# Minibinder mutations against a TlpA family protein disulfide reductase

Target, a TlpA family protein disulfide reductase from a Gemmatimonadota bacterium: MAAVLALATAPLAGQQVGSTATPITVTDLNGAEVRLDARAAGKPMLLEFWATWCEVCEALMPTVRAAHARFGQQVDFVGINVTVNESKARVARWVEREKPPYRVMYDARGVAVRAFEAPATSYVVIIDAAGVIRYTGIGEDQDLQAQLSKVVAR

Starting minibinder: GPPPITFAEFVAKYAEAVERHGDPESDDDEAFYAGFTPDEQEFLRAIDDDADYSSYEEFLAERQ

Structure prediction before any mutation:
């Protein structure tokens, strides 16, 4: 019963594939402002909305690391910490210990979560070098290498 | 009743509370949590206790 309804679930909330990702300014773990603008950079970007308490994010991490190993020179990997139940200092210590593959932003004012309408932790957005959203997804079973191969320059 | 806020709205609400009050000092930081509904506070306690949720909507659905 629930599995059938899950197959018929509504489309994923958040920004739609094919729309232009609005450039945003967020802050890193040191409080420095960082502009996230794939078109201005001329480089595709992968965003992941995550938290240290997110078990699905932990399960996805090997996939993100493999994607970064293959595409990290061509794609800007950015992790957006959603800040719920964890301070910036706690997140910084976690990052120092676990060394995730992405640049970490601490979304202290909710700028990124609002701009992308992130529906869940583990939400991934892939933006091509023209600034167009090419993929969104959630969960541990995302095929990020297949999605990234579609957006790197040819 | 009115629909609950979305996960994105909840995260933004939490971030605004941190900006106004600073990080909460404990689970019973009354000033920090005063703006959150009982269901929202229960969600915060659940993820603090290692419950496996990725969104507020997932938490609410499981309680039905």
């Amino acid at each position: 019963m629930a599995a059938v309804l899950a197959l018929a679930t509504a489309p994923l909330a958040g920004q739609q594939v094919g729309s232009t990702a609005t450039p945003i300014t967020v802050t890193d773990l040191n409080g420095a402002e960082v502009r996230l603008d794939a078109r201005a950079a001329g480089k595709p970007m992968l965003l992941e909305f995550w938290a240290t308490w997110c078990e699905v994010c932990e399960a996805l991490m090997p996939t993100v690391r493999a994607a970064h190993a293959r595409f990290g020179q061509q794609v800007d990997f950015v992790g957006i910490n959603v800040t719920v139940n964890e301070s910036k200092a706690r997140v910084a210590r976690w990052v120092e210990r676990e060394k995730p593959p992405y640049r970490v932003m601490y979304d202290a004012r909710g700028v990124a979560v609002r701009a992308f309408e992130a529906p869940a932790t583990s939400y991934v957005v892939i933006i091509d070098a023209a600034g167009v959203i090419r993929y969104t997804g959630i969960g541990e079973d995302q095929d990020l290498q297949a999605q990234l191969s579609k957006v790197v320059a040819r | 009743g009115p629909p609950p806020i979305t996960f994105a709205e909840f995260v933004a609400k939490y971030a605004e509370a941190v900006e106004r009050h600073g990080d909460p000092e404990s689970d019973d930081d009354e000033a920090f949590y005063a703006g959150f509904t009982p269901d929202e506070q229960e969600f915060l306690r659940a993820i603090d206790d290692d419950a496996d949720y990725s969104s507020y909507e997932e938490f609410l659905a499981e309680r039905q």

All structures and binding effects here are predicted, not measured, and may be mistaken.

Mutant 1. The model says Ala15→Leu with Ser54→Gln weakens the interface. Gln54 keeps the backbone hydrogen bond to target Thr121 and also reaches Val56 and Ser122. Leu15, however, shifts from target Arg109 to Ala108, and the binder's first helix loses contacts with Val82, Val84 and Arg114. The larger leucine may unseat that helix.

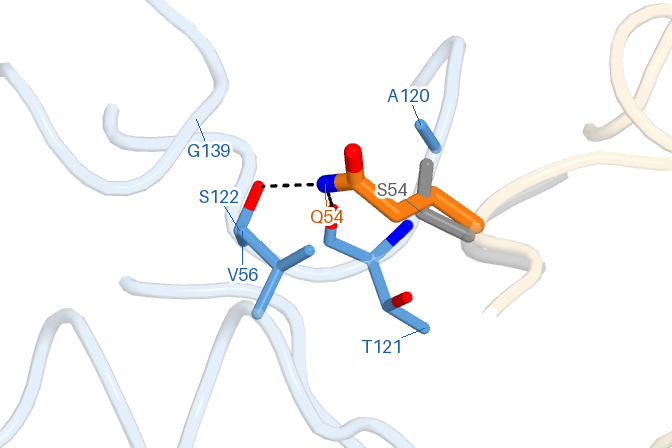
Ser54→Gln near target Val56, Thr121 and Ser122, with the old side chain gray, the new one orange and the target blue. Each close-up shows one of several predicted models, with close polar atoms joined by dashes; the description keeps to bonds found in a majority of the models.

Mutant 2. With Ala12→Arg and Ser54→Asp, predicted binding drops below that of the starting design. Arg12 hydrogen-bonds to the backbone of target Arg109 but brings positive charge next to Arg114, whose salt bridge with binder Glu16 disappears. Asp54 gives up the hydrogen bonds to target Thr121 and sits near the acidic Glu55. Repulsion at either site could contribute.

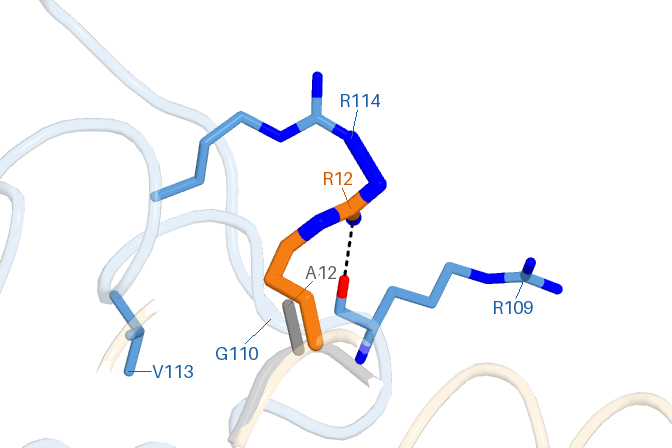
Ala12→Arg beside target Arg109, Gly110 and Arg114.

Mutant 3. The Glu19→Asp, Ser55→Phe mutant shows reduced predicted binding. Phe55 extends serine's contact with target Ala120 to Val56 and Ile138. The shorter Asp19 no longer grazes target Arg109, and binder Glu16 loses its salt bridge to Arg114. The extra nonpolar contact apparently does not make up for these losses.

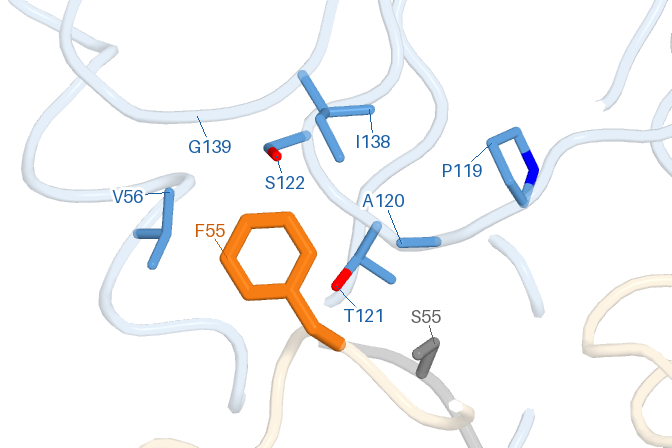
Ser55→Phe near target Val56, Ala120 and Ile138.

Mutant 4. Once Phe7→Tyr and Ile47→Leu are made, binding is expected to fall sharply. The model cannot place the binder reliably, so the new contacts are unknown. Phe7 normally rests on target Pro119, Ala120 and Thr121, and Ile47 on Trp53 and Asn85. These sites may tolerate an added hydroxyl or different branching poorly.

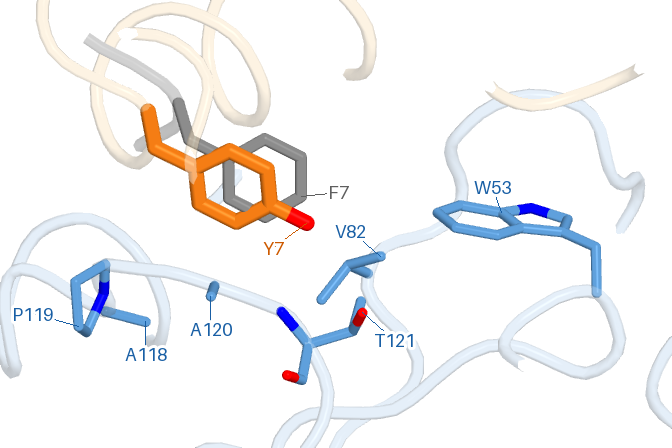
Phe7→Tyr with target Pro119, Ala120 and Thr121.

Mutant 5. The model says Phe7→Leu with Val11→Leu greatly weakens the interface. Again there is no trustworthy bound structure. Leucine lacks the flat ring that Phe7 lays against the target's Pro119 loop, and it may be too large for the space Val11 fills among target Val82, Val84 and Val113.

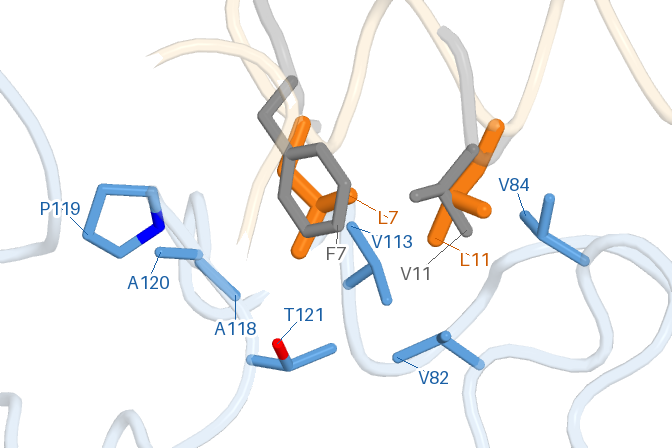
Phe7→Leu and Val11→Leu near target Val82, Val84, Val113 and Pro119.

Mutant 6. After Leu44→Ile and Ser55→Asn, modelled binding moves far downward. Ile44 keeps the backbone hydrogen bond to target Asn85, but Asn55 leaves Ala120. The binder shifts on the target, breaking the hydrogen bonds between Ser54 and target Thr121 and the salt bridge between Glu16 and target Arg114. Either mutation could cause the movement.

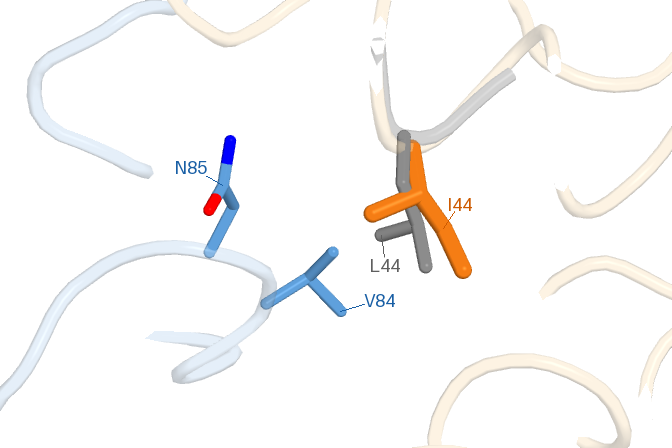
Leu44→Ile beside target Val84 and Asn85.

Mutant 7. The Ala51→Ser, Asp52→Pro mutant shows improved predicted binding. Ala51 had no lasting contact, whereas Ser51 lies against target Trp53 and forms backbone hydrogen bonds with Trp53 and Glu55. Pro52 removes a negative charge beside target Glu55 and may stiffen the binder's loop in a suitable shape, although binder Asp50 now approaches the acidic Glu55 and Glu58. Both mutations are carried forward.

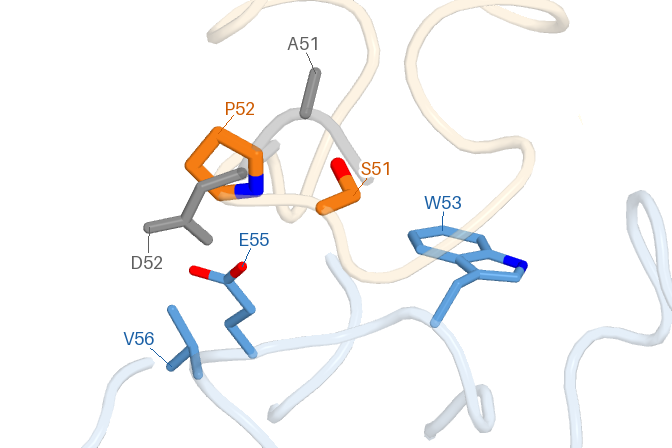
Ala51→Ser and Asp52→Pro against target Trp53, Glu55 and Val56.

Mutant 8. With Tyr14→Leu and Ser54→Asn, binding is expected to decrease steeply from the best design so far. No dependable complex emerges. The mutations remove the ring that covers target Val84 and alter the residue that hydrogen-bonds to Thr121, and their effects cannot be separated.

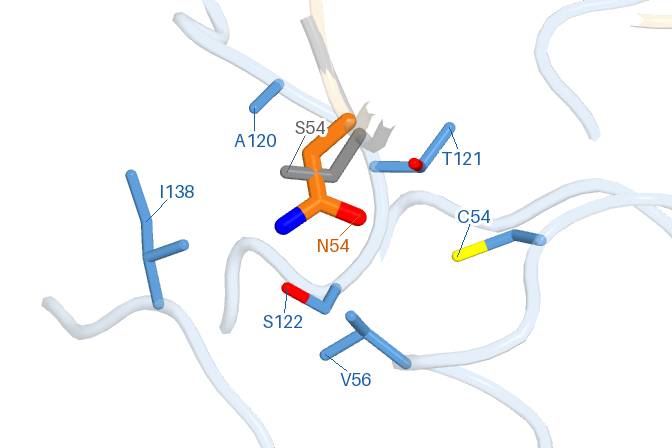
Ser54→Asn near target Val56, Thr121 and Ser122.

Mutant 9. The model says Tyr14→Ile with Asp48→Gln weakens the interface considerably. Gln48, like the aspartate, only brushes target Asn85 and Arg90. Ile14 leaves target Val84 and just reaches Thr83, while binder Phe10 and Val11 lose their contacts with Val84 and Val82, respectively. This suggests that the tyrosine ring helps seat the first helix.

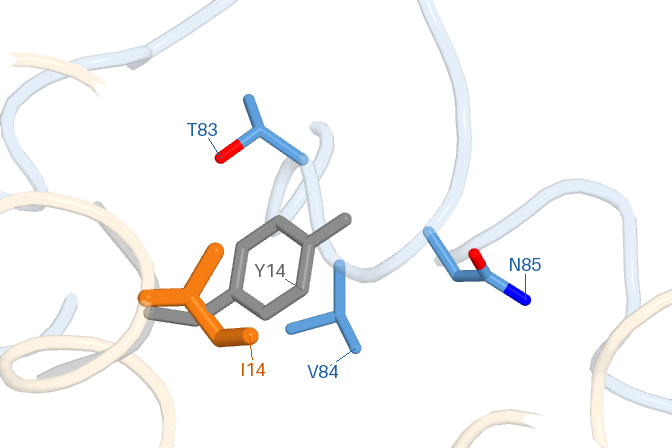
Tyr14→Ile beside target Thr83, Val84 and Asn85.

Mutant 10. Following Ile47→Met and Ser51→Gly, predicted binding moves well below the best design so far. Met47 still lies on target Trp53, but Gly51 loses the backbone hydrogen bonds to Trp53 and Glu55. Glycine can form such bonds, so its flexibility may be letting the loop drift away.

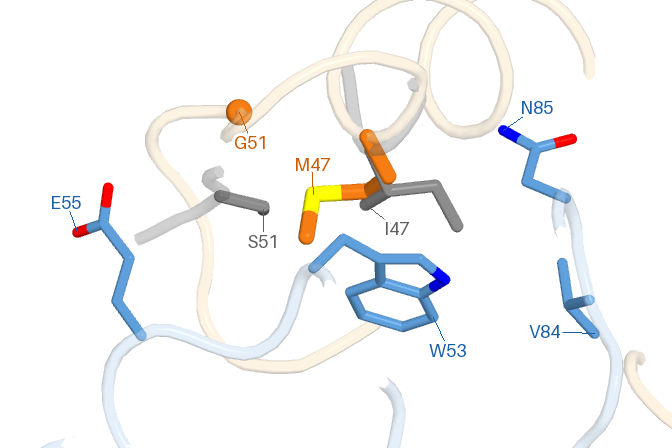
Ile47→Met and Ser51→Gly near target Trp53 and Glu55.

Mutant 11. The Phe10→Leu, Ala12→Pro mutant shows greatly reduced predicted binding. Leu10 does not reach target Val84 as the phenylalanine does. Pro12 still touches target Arg114, but proline lacks the amide hydrogen needed within a helix and may distort this one.

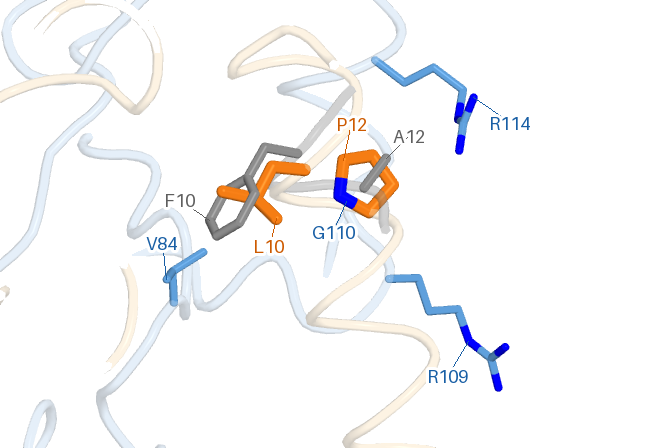
Phe10→Leu and Ala12→Pro with target Val84 and Arg114.

Mutant 12. Once Asp48→Thr and Asp50→Arg are introduced, binding is expected to increase. Thr48 stays at the fringe of target Asn85 and Arg90. Arg50 replaces a like-charge approach to target Glu58 with salt bridges to Glu55 and Glu58. Better charge matching is a plausible contribution, though it is not separated from the effect of Thr48. Both mutations join the best design so far.

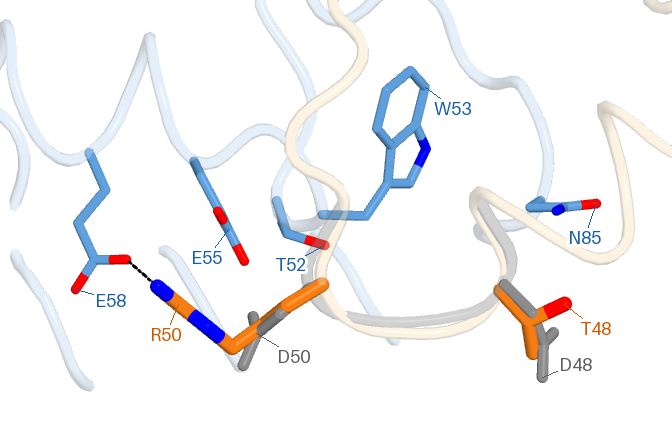
Asp48→Thr and Asp50→Arg near target Glu55, Glu58 and Asn85.

Mutant 13. The model says Glu19→Asp with Tyr53→Gln weakens the interface severely. In the best design so far, Glu19 forms a salt bridge with target Arg109, which aspartate seems too short to keep. Gln53 loses the tyrosine's light contact with target Trp53. Nearby, binder Arg50 loses its salt bridge to Glu55 and Ser51 its hydrogen bond to Trp53, so the tyrosine may support the loop.

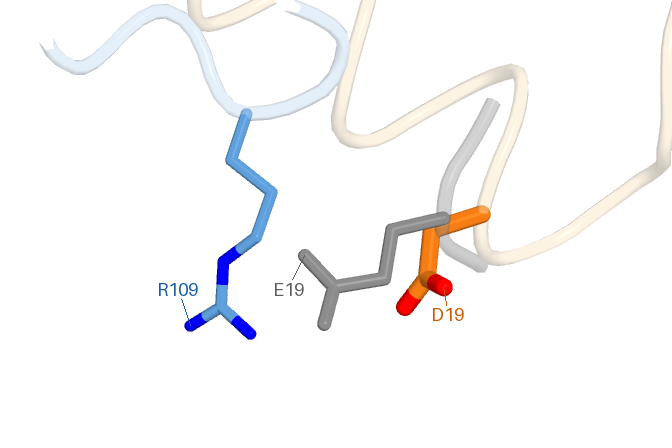
Glu19→Asp near target Arg109.

Mutant 14. After Thr48→Ala and Asp49→Pro, modelled binding drops a long way. Both positions lose only glancing contact with target Arg90, and binder Arg50 loses its salt bridge to target Glu55. These changes hardly explain so large a fall, though proline may constrain the loop unfavorably here.

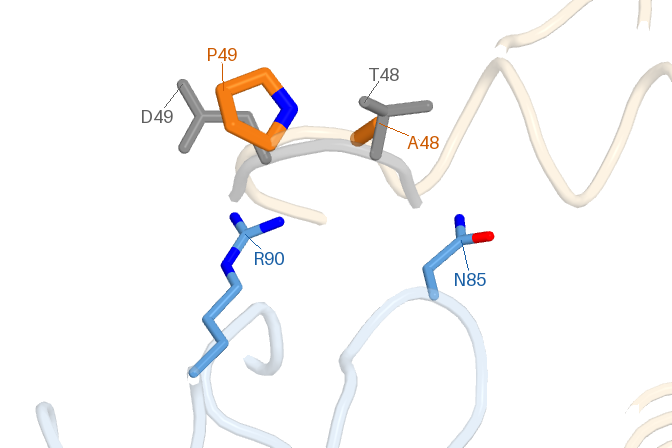
Thr48→Ala and Asp49→Pro near target Asn85 and Arg90.

Mutant 15. The Leu44→Trp, Asp49→Glu mutant shows much lower predicted binding. Trp44 loses the backbone hydrogen bond to target Asn85 and only skims Val84 and Asn85, perhaps because its bulk holds the helix away. Glu49 keeps the aspartate's faint contacts with target Trp53 and Arg90.

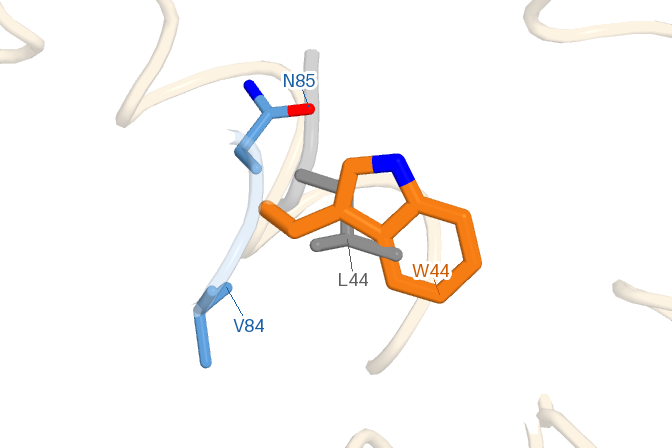
Leu44→Trp beside target Val84 and Asn85.

Mutant 16. With Phe7→Val and Tyr53→Trp, binding is expected to decrease sharply. The new tryptophan makes as little contact with the target as the tyrosine does. Val7 keeps target Pro119 but not Ala120 or Thr121, and the first helix also loses contacts with Val82, Arg114 and Glu117. Valine is probably too small to replace the ring.

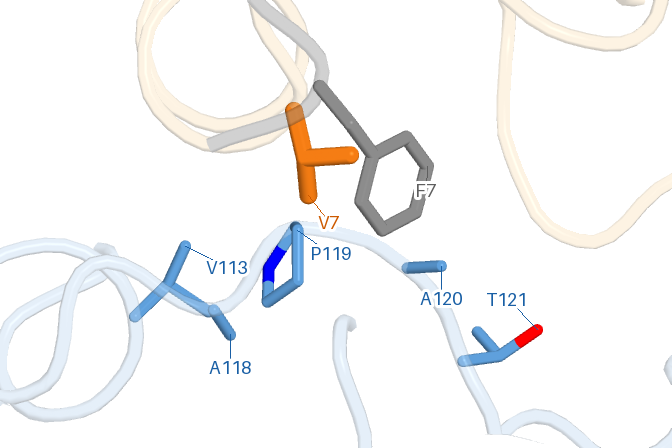
Phe7→Val beside target Pro119, Ala120 and Thr121.

Mutant 17. The model says Asp23→His with Arg50→Glu leaves the interface about as strong as before. His23 settles against target Ser87 and hydrogen-bonds to Tyr106, where aspartate only grazed Ser87. Glu50 trades the salt bridges to target Glu55 and Glu58 for like charges, and binder Glu19 loses its bridge to Arg109. Either the histidine offsets these losses or the bridges matter less than they appear to. Neither mutation is kept.

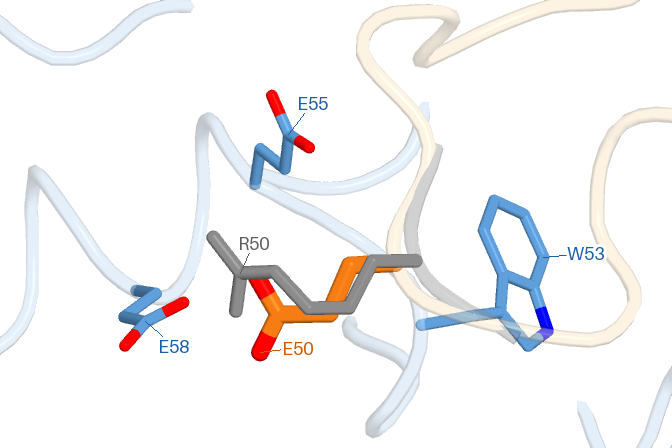
Arg50→Glu near target Glu55 and Glu58.

Mutant 18. After Ala12→Leu and Ser54→Thr, predicted binding moves upward from the best design so far. Leu12 keeps the contact with target Arg114 and extends to Gly110 without adding charge. Thr54 preserves the hydrogen bonds to target Thr121 and adds contact with Val56. Both seem to fill space without disturbing their neighbors, and both are kept.

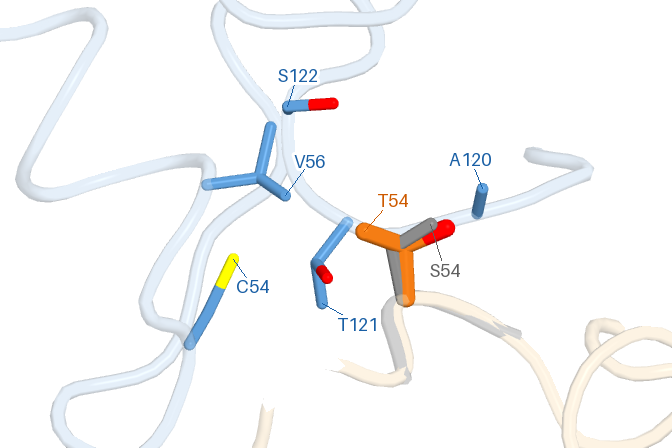
Ser54→Thr beside target Val56 and Thr121.

The best design overall is mutant 18, which combines Ala12→Leu, Asp48→Thr, Asp50→Arg, Ala51→Ser, Asp52→Pro and Ser54→Thr. It is predicted to bind far better than the starting design, with a confidently modelled interface.

Final sequence: GPPPITFAEFVLKYAEAVERHGDPESDDDEAFYAGFTPDEQEFLRAITDRSPYTSYEEFLAERQ

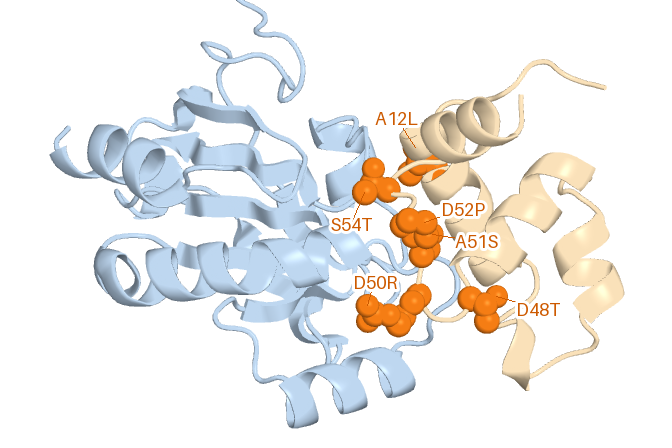
The final complex, with the target pale blue, the binder pale orange and the side chains that differ from the start as orange spheres.

Because the mutations come in pairs, preferences at single positions are inferences. On the binder's first helix, the predictions favor Phe7 against the target's Pro119 loop, Phe10 and Tyr14 over target Val84, and a compact Val11 among the target's valines. They also favor an uncharged Leu12 by target Arg114, a small Ala15, and a Glu19 long enough to reach target Arg109. Leu44 and Ile47 suit target Asn85 and Trp53, respectively.

In the binder's loop, the predictions favor Ser51 followed by Pro52, with backbone hydrogen bonds to target Trp53 and Glu55, then Tyr53, a small hydroxyl-bearing residue at 54 by target Thr121, and Ser55 on Ala120. Arg50 complements the target's glutamates but may not be essential. The changes to avoid are replacing the first helix's aromatic rings, adding bulk at 44, placing proline at 12 or 49 or glycine at 51, and putting a like charge at 12 or 54.